Substitutions in a minibinder against a chlamydial N-acetyltransferase domain

The target is an N-acetyltransferase domain-containing protein from Chlamydiia. Its site combines helices, strands and several loops, with hydrophobic and aromatic side chains alongside many acidic ones. The binder is a 63-residue miniprotein with three helices. All structures and binding effects here are model predictions, and experiments might show something different.

Target sequence: MNMTISKASLDDWQTVQNLARFYVYDMARYCGFLPGWETPPNGLYTCDDLSSYFTDSDRYSFLIKVDHELAGFVLINKVGSIPEVDWNMGEFFVISKFQGKGVGRTAAEQIFMQFPGLWEVMQIPENKGAIAFWNKVIQRYTNGHFMHTQTLIPKPIAHIMEVLRFDSLLNFNHL

Starting binder: MPGLSDRERRREEERRLRKIMRQMNSPIVRMQYRYLLRQGMPIEELERIYREEYAARRRGRRR

The first mutant, Y35->F + E53->R, is predicted to bind more weakly and yields no reliable pose. Binder Y35, in helix 2, lies against target P35, G36 and I157, while E53, in helix 3, grazes target P154 and K155. Phenylalanine removes a hydroxyl and arginine brings positive charge near a lysine, but either could be responsible.

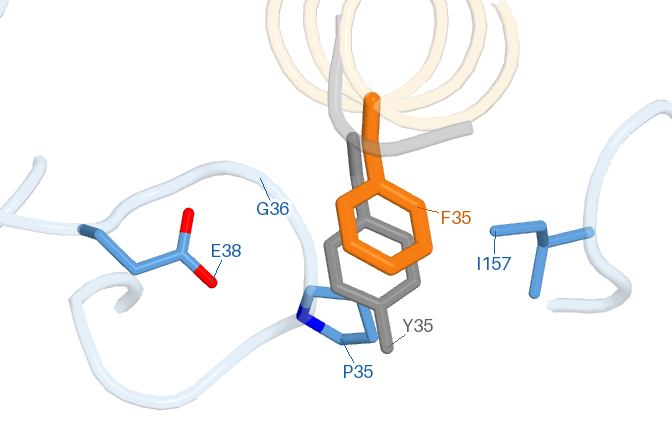
Y35->F beside target P35, G36, E38 and I157, with the old side chain gray, the new one orange and target residues blue. In every panel, a dashed line is a polar contact in that particular model; the description keeps to bonds found in a majority of the models.

With R34->Q + R63->E, predicted binding is about the same, and the starting design stays. In helix 2, glutamine replaces the salt bridge to target D48 with a hydrogen bond, plausibly an adequate exchange. The binder's last residue loses its salt bridge to target D86 at no evident net cost.

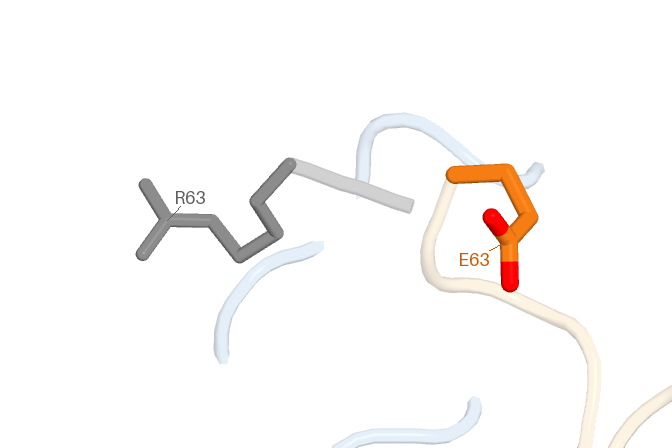
R63->E, with the old binder overlaid on the new pose and no target residue near enough to draw.

Y33->W + E53->D is predicted to destabilize the complex, leaving the binder's placement uncertain. Binder Y33 rests on target P156, where tryptophan may be too bulky. Aspartate keeps the charge near target K155 but shortens its reach. The two effects cannot be separated.

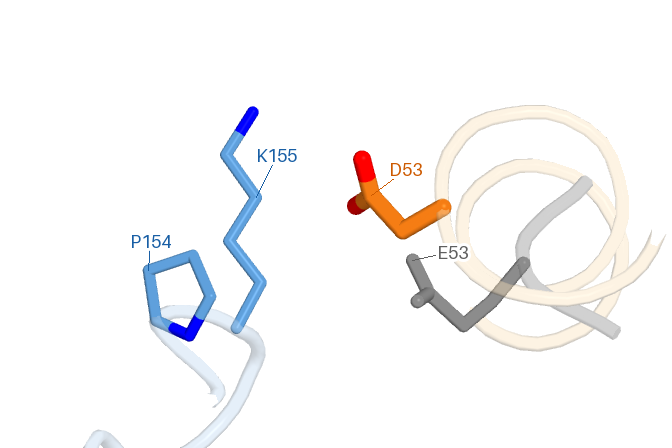
E53->D beside target P154 and K155.

R58->G + R61->H is predicted to be harmless, though no improvement, and is not kept. Both lie in the binder's tail. Glycine removes a positive charge near target R59, while histidine gives up a salt bridge to target D58 and packing on K78 and V79. Relief and loss may cancel, or the tail may matter little.

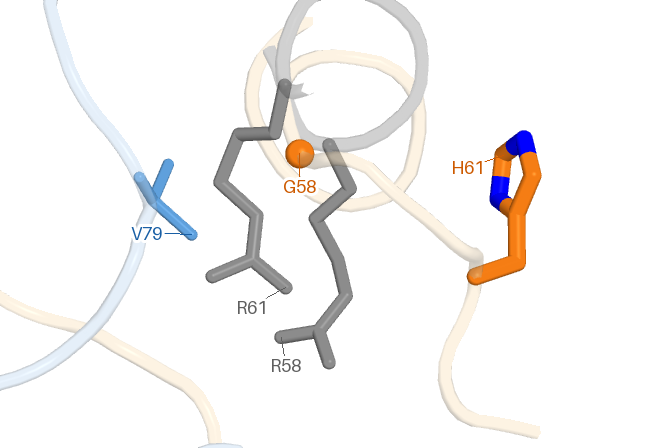
R58->G and R61->H near target V79, with the old binder overlaid on the new pose.

Predicted binding also changes little with N25->Q + Y35->T, which is set aside. Binder N25, in the loop before helix 2, hydrogen bonds to target R59 and N77; the longer glutamine instead reaches the backbone of V79 and G80 and touches M122. Threonine retains only target G36 among the tyrosine's partners, so the ring appears dispensable in this combination.

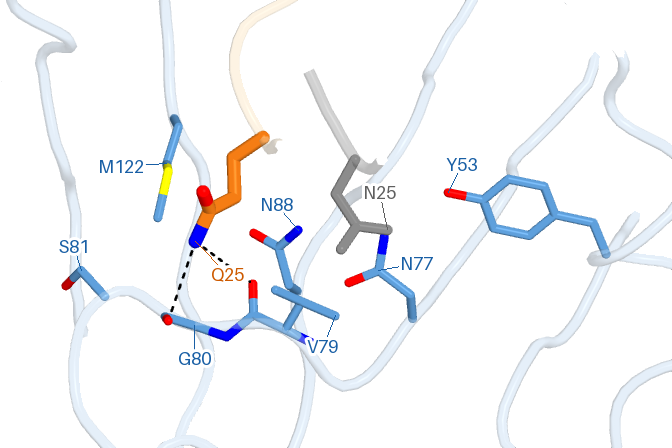
N25->Q among target Y53, N77, V79, G80, S81, N88 and M122.

For Q23->K + R61->K, predicted binding is stronger, and this mutant becomes the best design so far. At the end of helix 1, binder K23 keeps the backbone hydrogen bond to target R59 and adds a salt bridge to D56. K61 holds none of the arginine's contacts, and binder I28 gains target M161. The new charge pair is a plausible cause, although it is not tested alone.

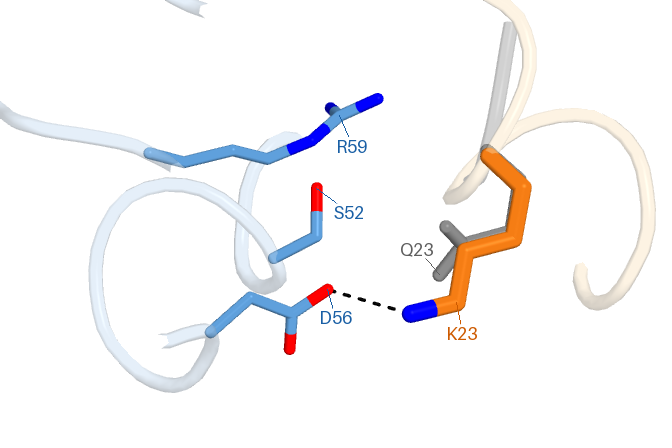
Q23->K beside target S52, D56 and R59.

R30->F + R58->Y is inferior by the score to that design. Binder R30, in helix 2, forms salt bridges with target D48 and E91; phenylalanine only leans on D48. Tyrosine trades a salt bridge to target D58 for packing on V79. A nonpolar ring may be poorly suited to the acidic surroundings of position 30, but both substitutions could contribute.

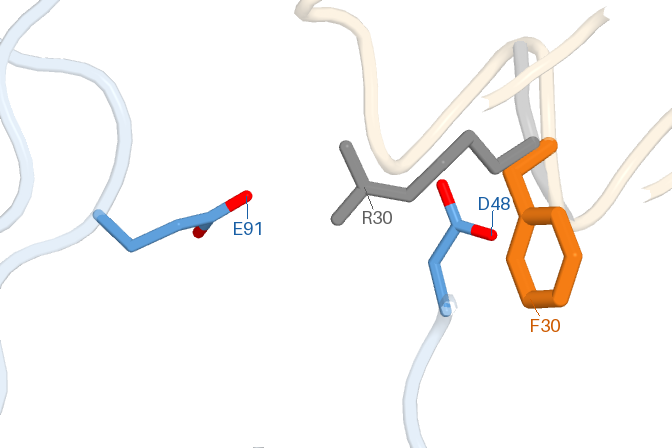
R30->F beside target D48 and E91.

Q32->G + R58->E leaves predicted binding essentially level and is not adopted. Binder Q32, in helix 2, contacts target P156 and I157 and hydrogen bonds to the I157 backbone, whereas glycine only skims that loop. Glutamate at 58 finds no lasting partner. A new salt bridge from binder R18 to target D49 may offset these losses.

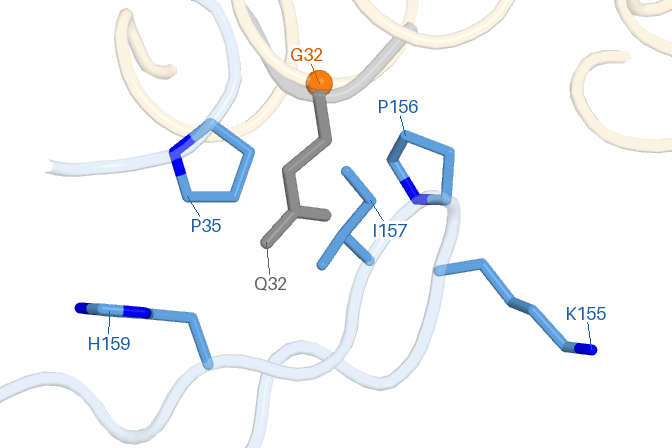
Q32->G near target P35, K155, P156, I157 and H159.

M31->E + E53->L is predicted to be very harmful, and no dependable pose emerges. Binder M31 covers target G36 and W37, a surface where burying a carboxylate should be costly. In the best design so far, binder E53 forms a salt bridge with target K155, which leucine cannot do. Every mutant altering E53 has now lost a reliable pose, though always with a second substitution present.

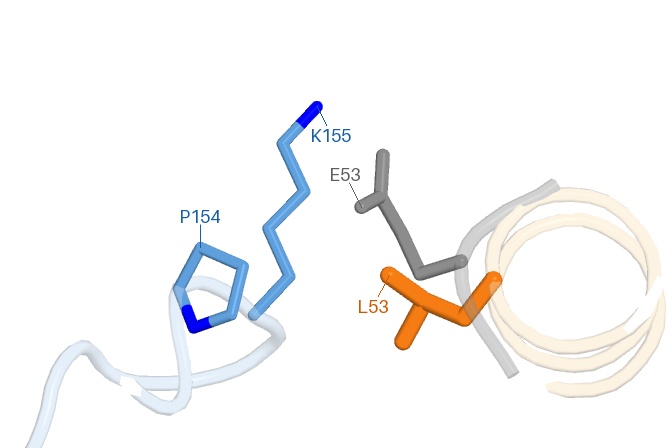
E53->L beside target P154 and K155, with the mutant overlaid on the earlier design's pose.

Predicted binding is weaker for M31->F + R34->Q. Phenylalanine keeps target G36 and W37 and adds V24, glutamine again hydrogen bonds to target D48, and binder K23 loses its salt bridge to target D56. Since R34->Q was tolerated in an earlier pair, suspicion falls on the rigid ring, which may fit less well than flexible methionine despite touching more.

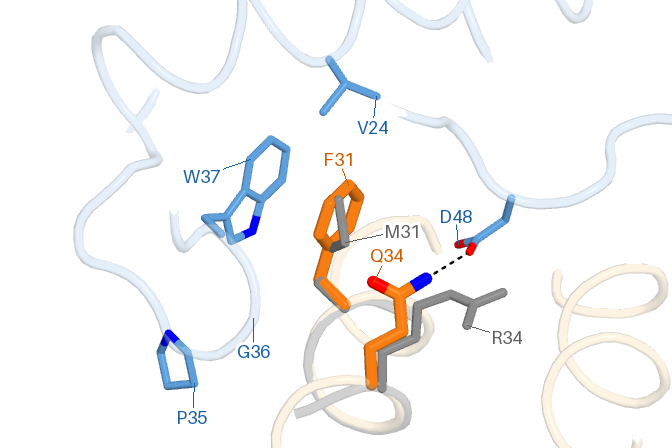
M31->F and R34->Q with target V24, P35, G36, W37 and D48.

The single substitution L36->P is predicted to destabilize the complex severely, with no trustworthy pose. Binder L36 sits against target P156 and I157. Proline removes much of that hydrophobic surface and lacks the amide hydrogen a helix needs, so it probably distorts helix 2 as well.

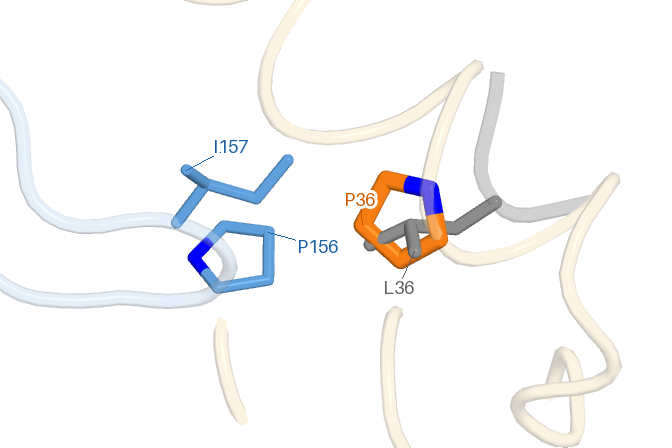
L36->P beside target P156 and I157.

I28->V is predicted to be harmful. Binder I28, early in helix 2, fits against target I124, H159 and M161. Valine, one carbon smaller, no longer reaches M161, and nearby binder N25 loses its packing on target N77 and V79. The larger side chain seems to fill this spot better.

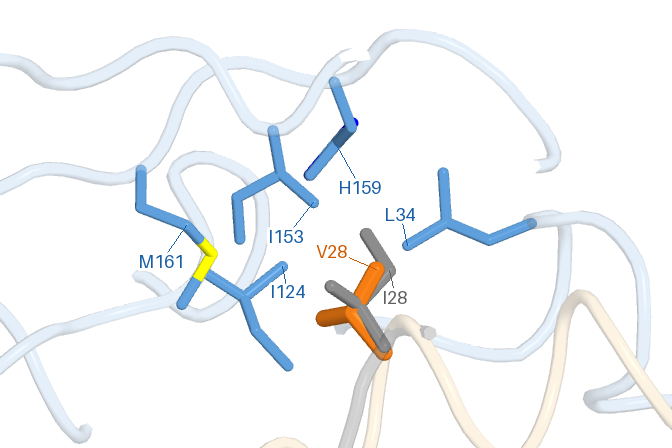
I28->V among target L34, I124, I153, H159 and M161.

N25->R also weakens predicted binding. Asparagine's hydrogen bonds to target R59 and N77 disappear, and arginine only brushes V79, G80, S81 and their neighbors. Given that glutamine was tolerated, this binder position seems to suit a neutral amide better than a long, charged side chain.

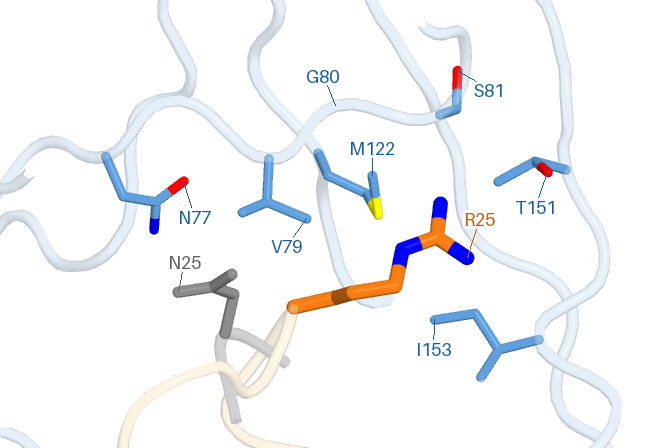
N25->R near target N77, V79, G80, S81, M122, T151 and I153.

With Q32->S + Y35->I, predicted binding is much weaker. Serine still touches target P156 and I157 but loses the hydrogen bond to the I157 backbone, and isoleucine keeps target P35 and G36. Binder R22 and Y54 also lose hydrogen bonds. These changes hardly explain so large a drop, since glycine at 32 and threonine at 35 were each tolerated in other pairs.

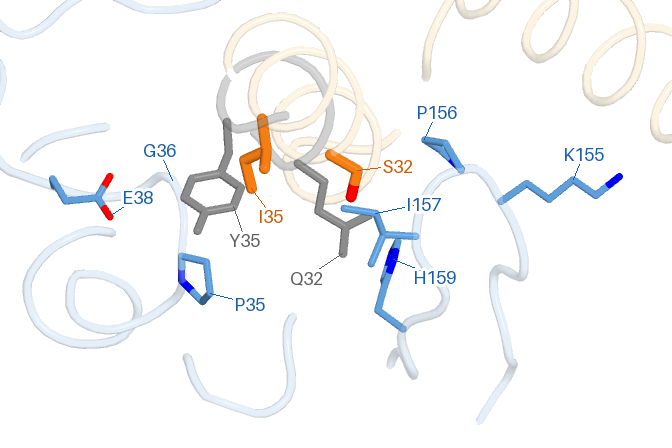
Q32->S and Y35->I with target P35, G36, E38, K155, P156, I157 and H159.

K23->A + R34->A is predicted to destabilize the complex greatly. The alanines remove the salt bridges to target D56 and D48, along with the backbone hydrogen bond to R59. The binder shifts, and its R22 lets go of target D49, S51 and S52. Unlike the glutamines seen at both positions, alanine has no polar group, which suggests that at least one of these polar anchors is needed.

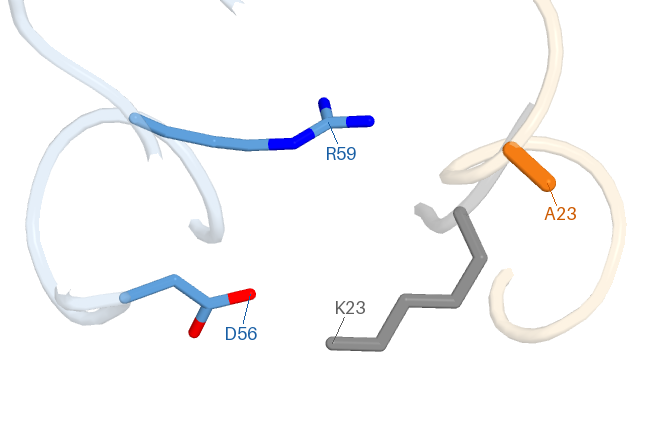
K23->A near target D56 and R59.

R30->Q makes little difference to predicted binding and is not carried forward. Glutamine stays against target D48 without the salt bridges to D48 and E91, while binder P27 gains contacts with target M27, W37 and E91. Those salt bridges thus appear expendable, and their loss alone is unlikely to explain the earlier phenylalanine mutant.

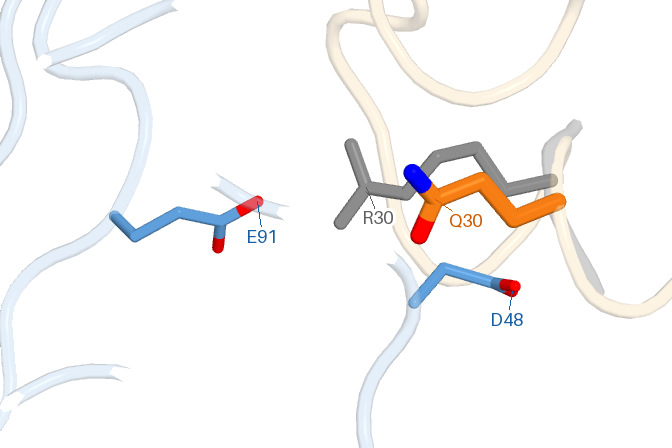
R30->Q beside target D48 and E91.

V29->Q is predicted to stabilize the complex and becomes the best design so far. In helix 2, valine touches only target I153; glutamine keeps it, adds H159 and hydrogen bonds to the backbone of K155. The extra length and amide likely suit this exposed backbone. The pose also shifts, bringing binder N25 to target M122 and taking binder R22 off target S51, so the gain may not be purely local.

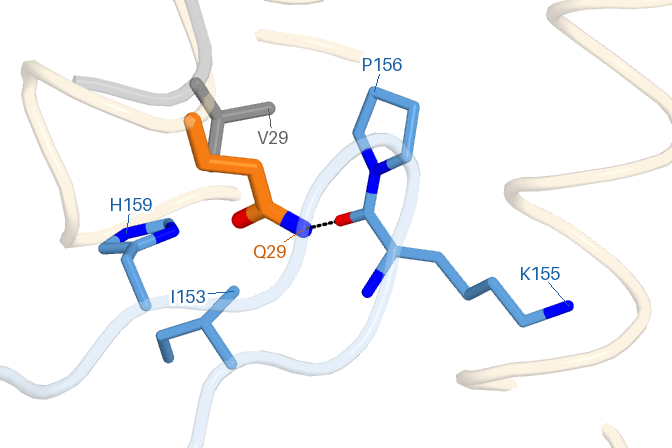
V29->Q with target I153, K155, P156 and H159.

P27->L + Q32->L is predicted to be helpful and is kept. At the start of helix 2, proline touches target I124, whereas leucine lies against Y23, C47 and E91 and makes a backbone hydrogen bond to E91, plausibly through the amide hydrogen proline lacks. L32 exchanges glutamine's hydrogen bonds to target I157 and H159 for hydrophobic contact with L34, P35 and I157. The binder moves again, and its R22 hydrogen bonds to target S51 and T55. Neither leucine can be credited alone.

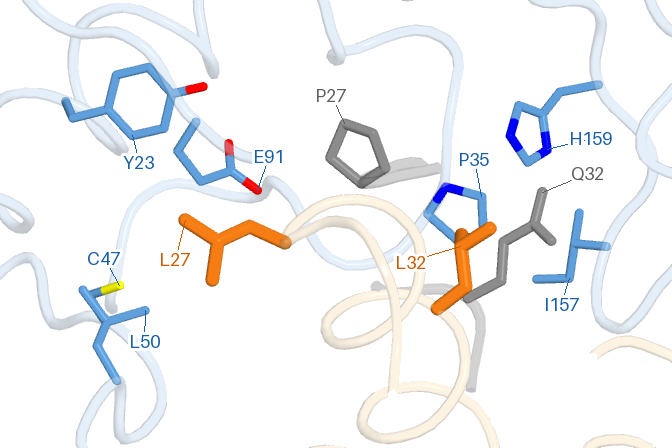
P27->L and Q32->L with target Y23, P35, C47, L50, E91, I157 and H159.

This mutant is the best design overall, with far stronger predicted binding than the start and a confidently modelled interface. It carries Q23->K + P27->L + V29->Q + Q32->L + R61->K.

Final binder: MPGLSDRERRREEERRLRKIMRKMNSLIQRMLYRYLLRQGMPIEELERIYREEYAARRRGKRR

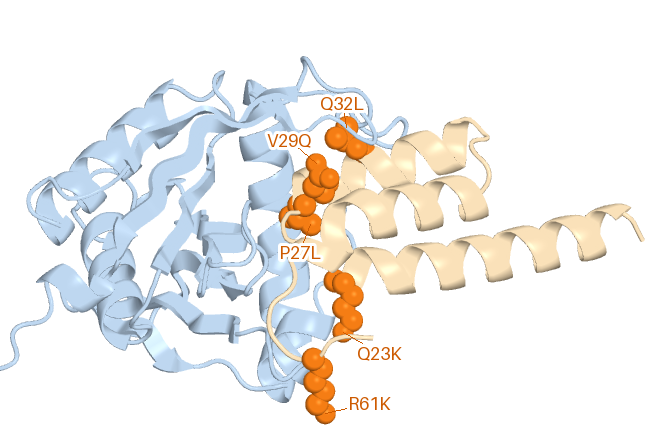
The final complex, with the target pale blue, the binder pale orange and side chains that differ from the start as orange spheres.

The predictions favor a hydrophobic face on binder helix 2: leucine at 27 against target Y23 and C47, isoleucine rather than valine at 28, methionine at 31 on W37, and L32, Y33, Y35 and L36 across the target loops bearing P35, P156 and I157. Glutamine is favored over valine at 29, although its contacts do not persist in the final pose.

Around that face, the predictions favor polar anchors: binder R22 and K23 toward target D56, a neutral amide at 25 near V79, and arginine or glutamine at 34 for D48. Binder E53 is best left beside target K155, though the evidence comes only from paired substitutions. The tail, including 58, 61 and 63, appears forgiving. The predictions argue against proline at 36, arginine at 25 and stripping both 23 and 34 to alanine, and more tentatively against a ring at 30 or 31, an acid at 31, and serine at 32 combined with isoleucine at 35.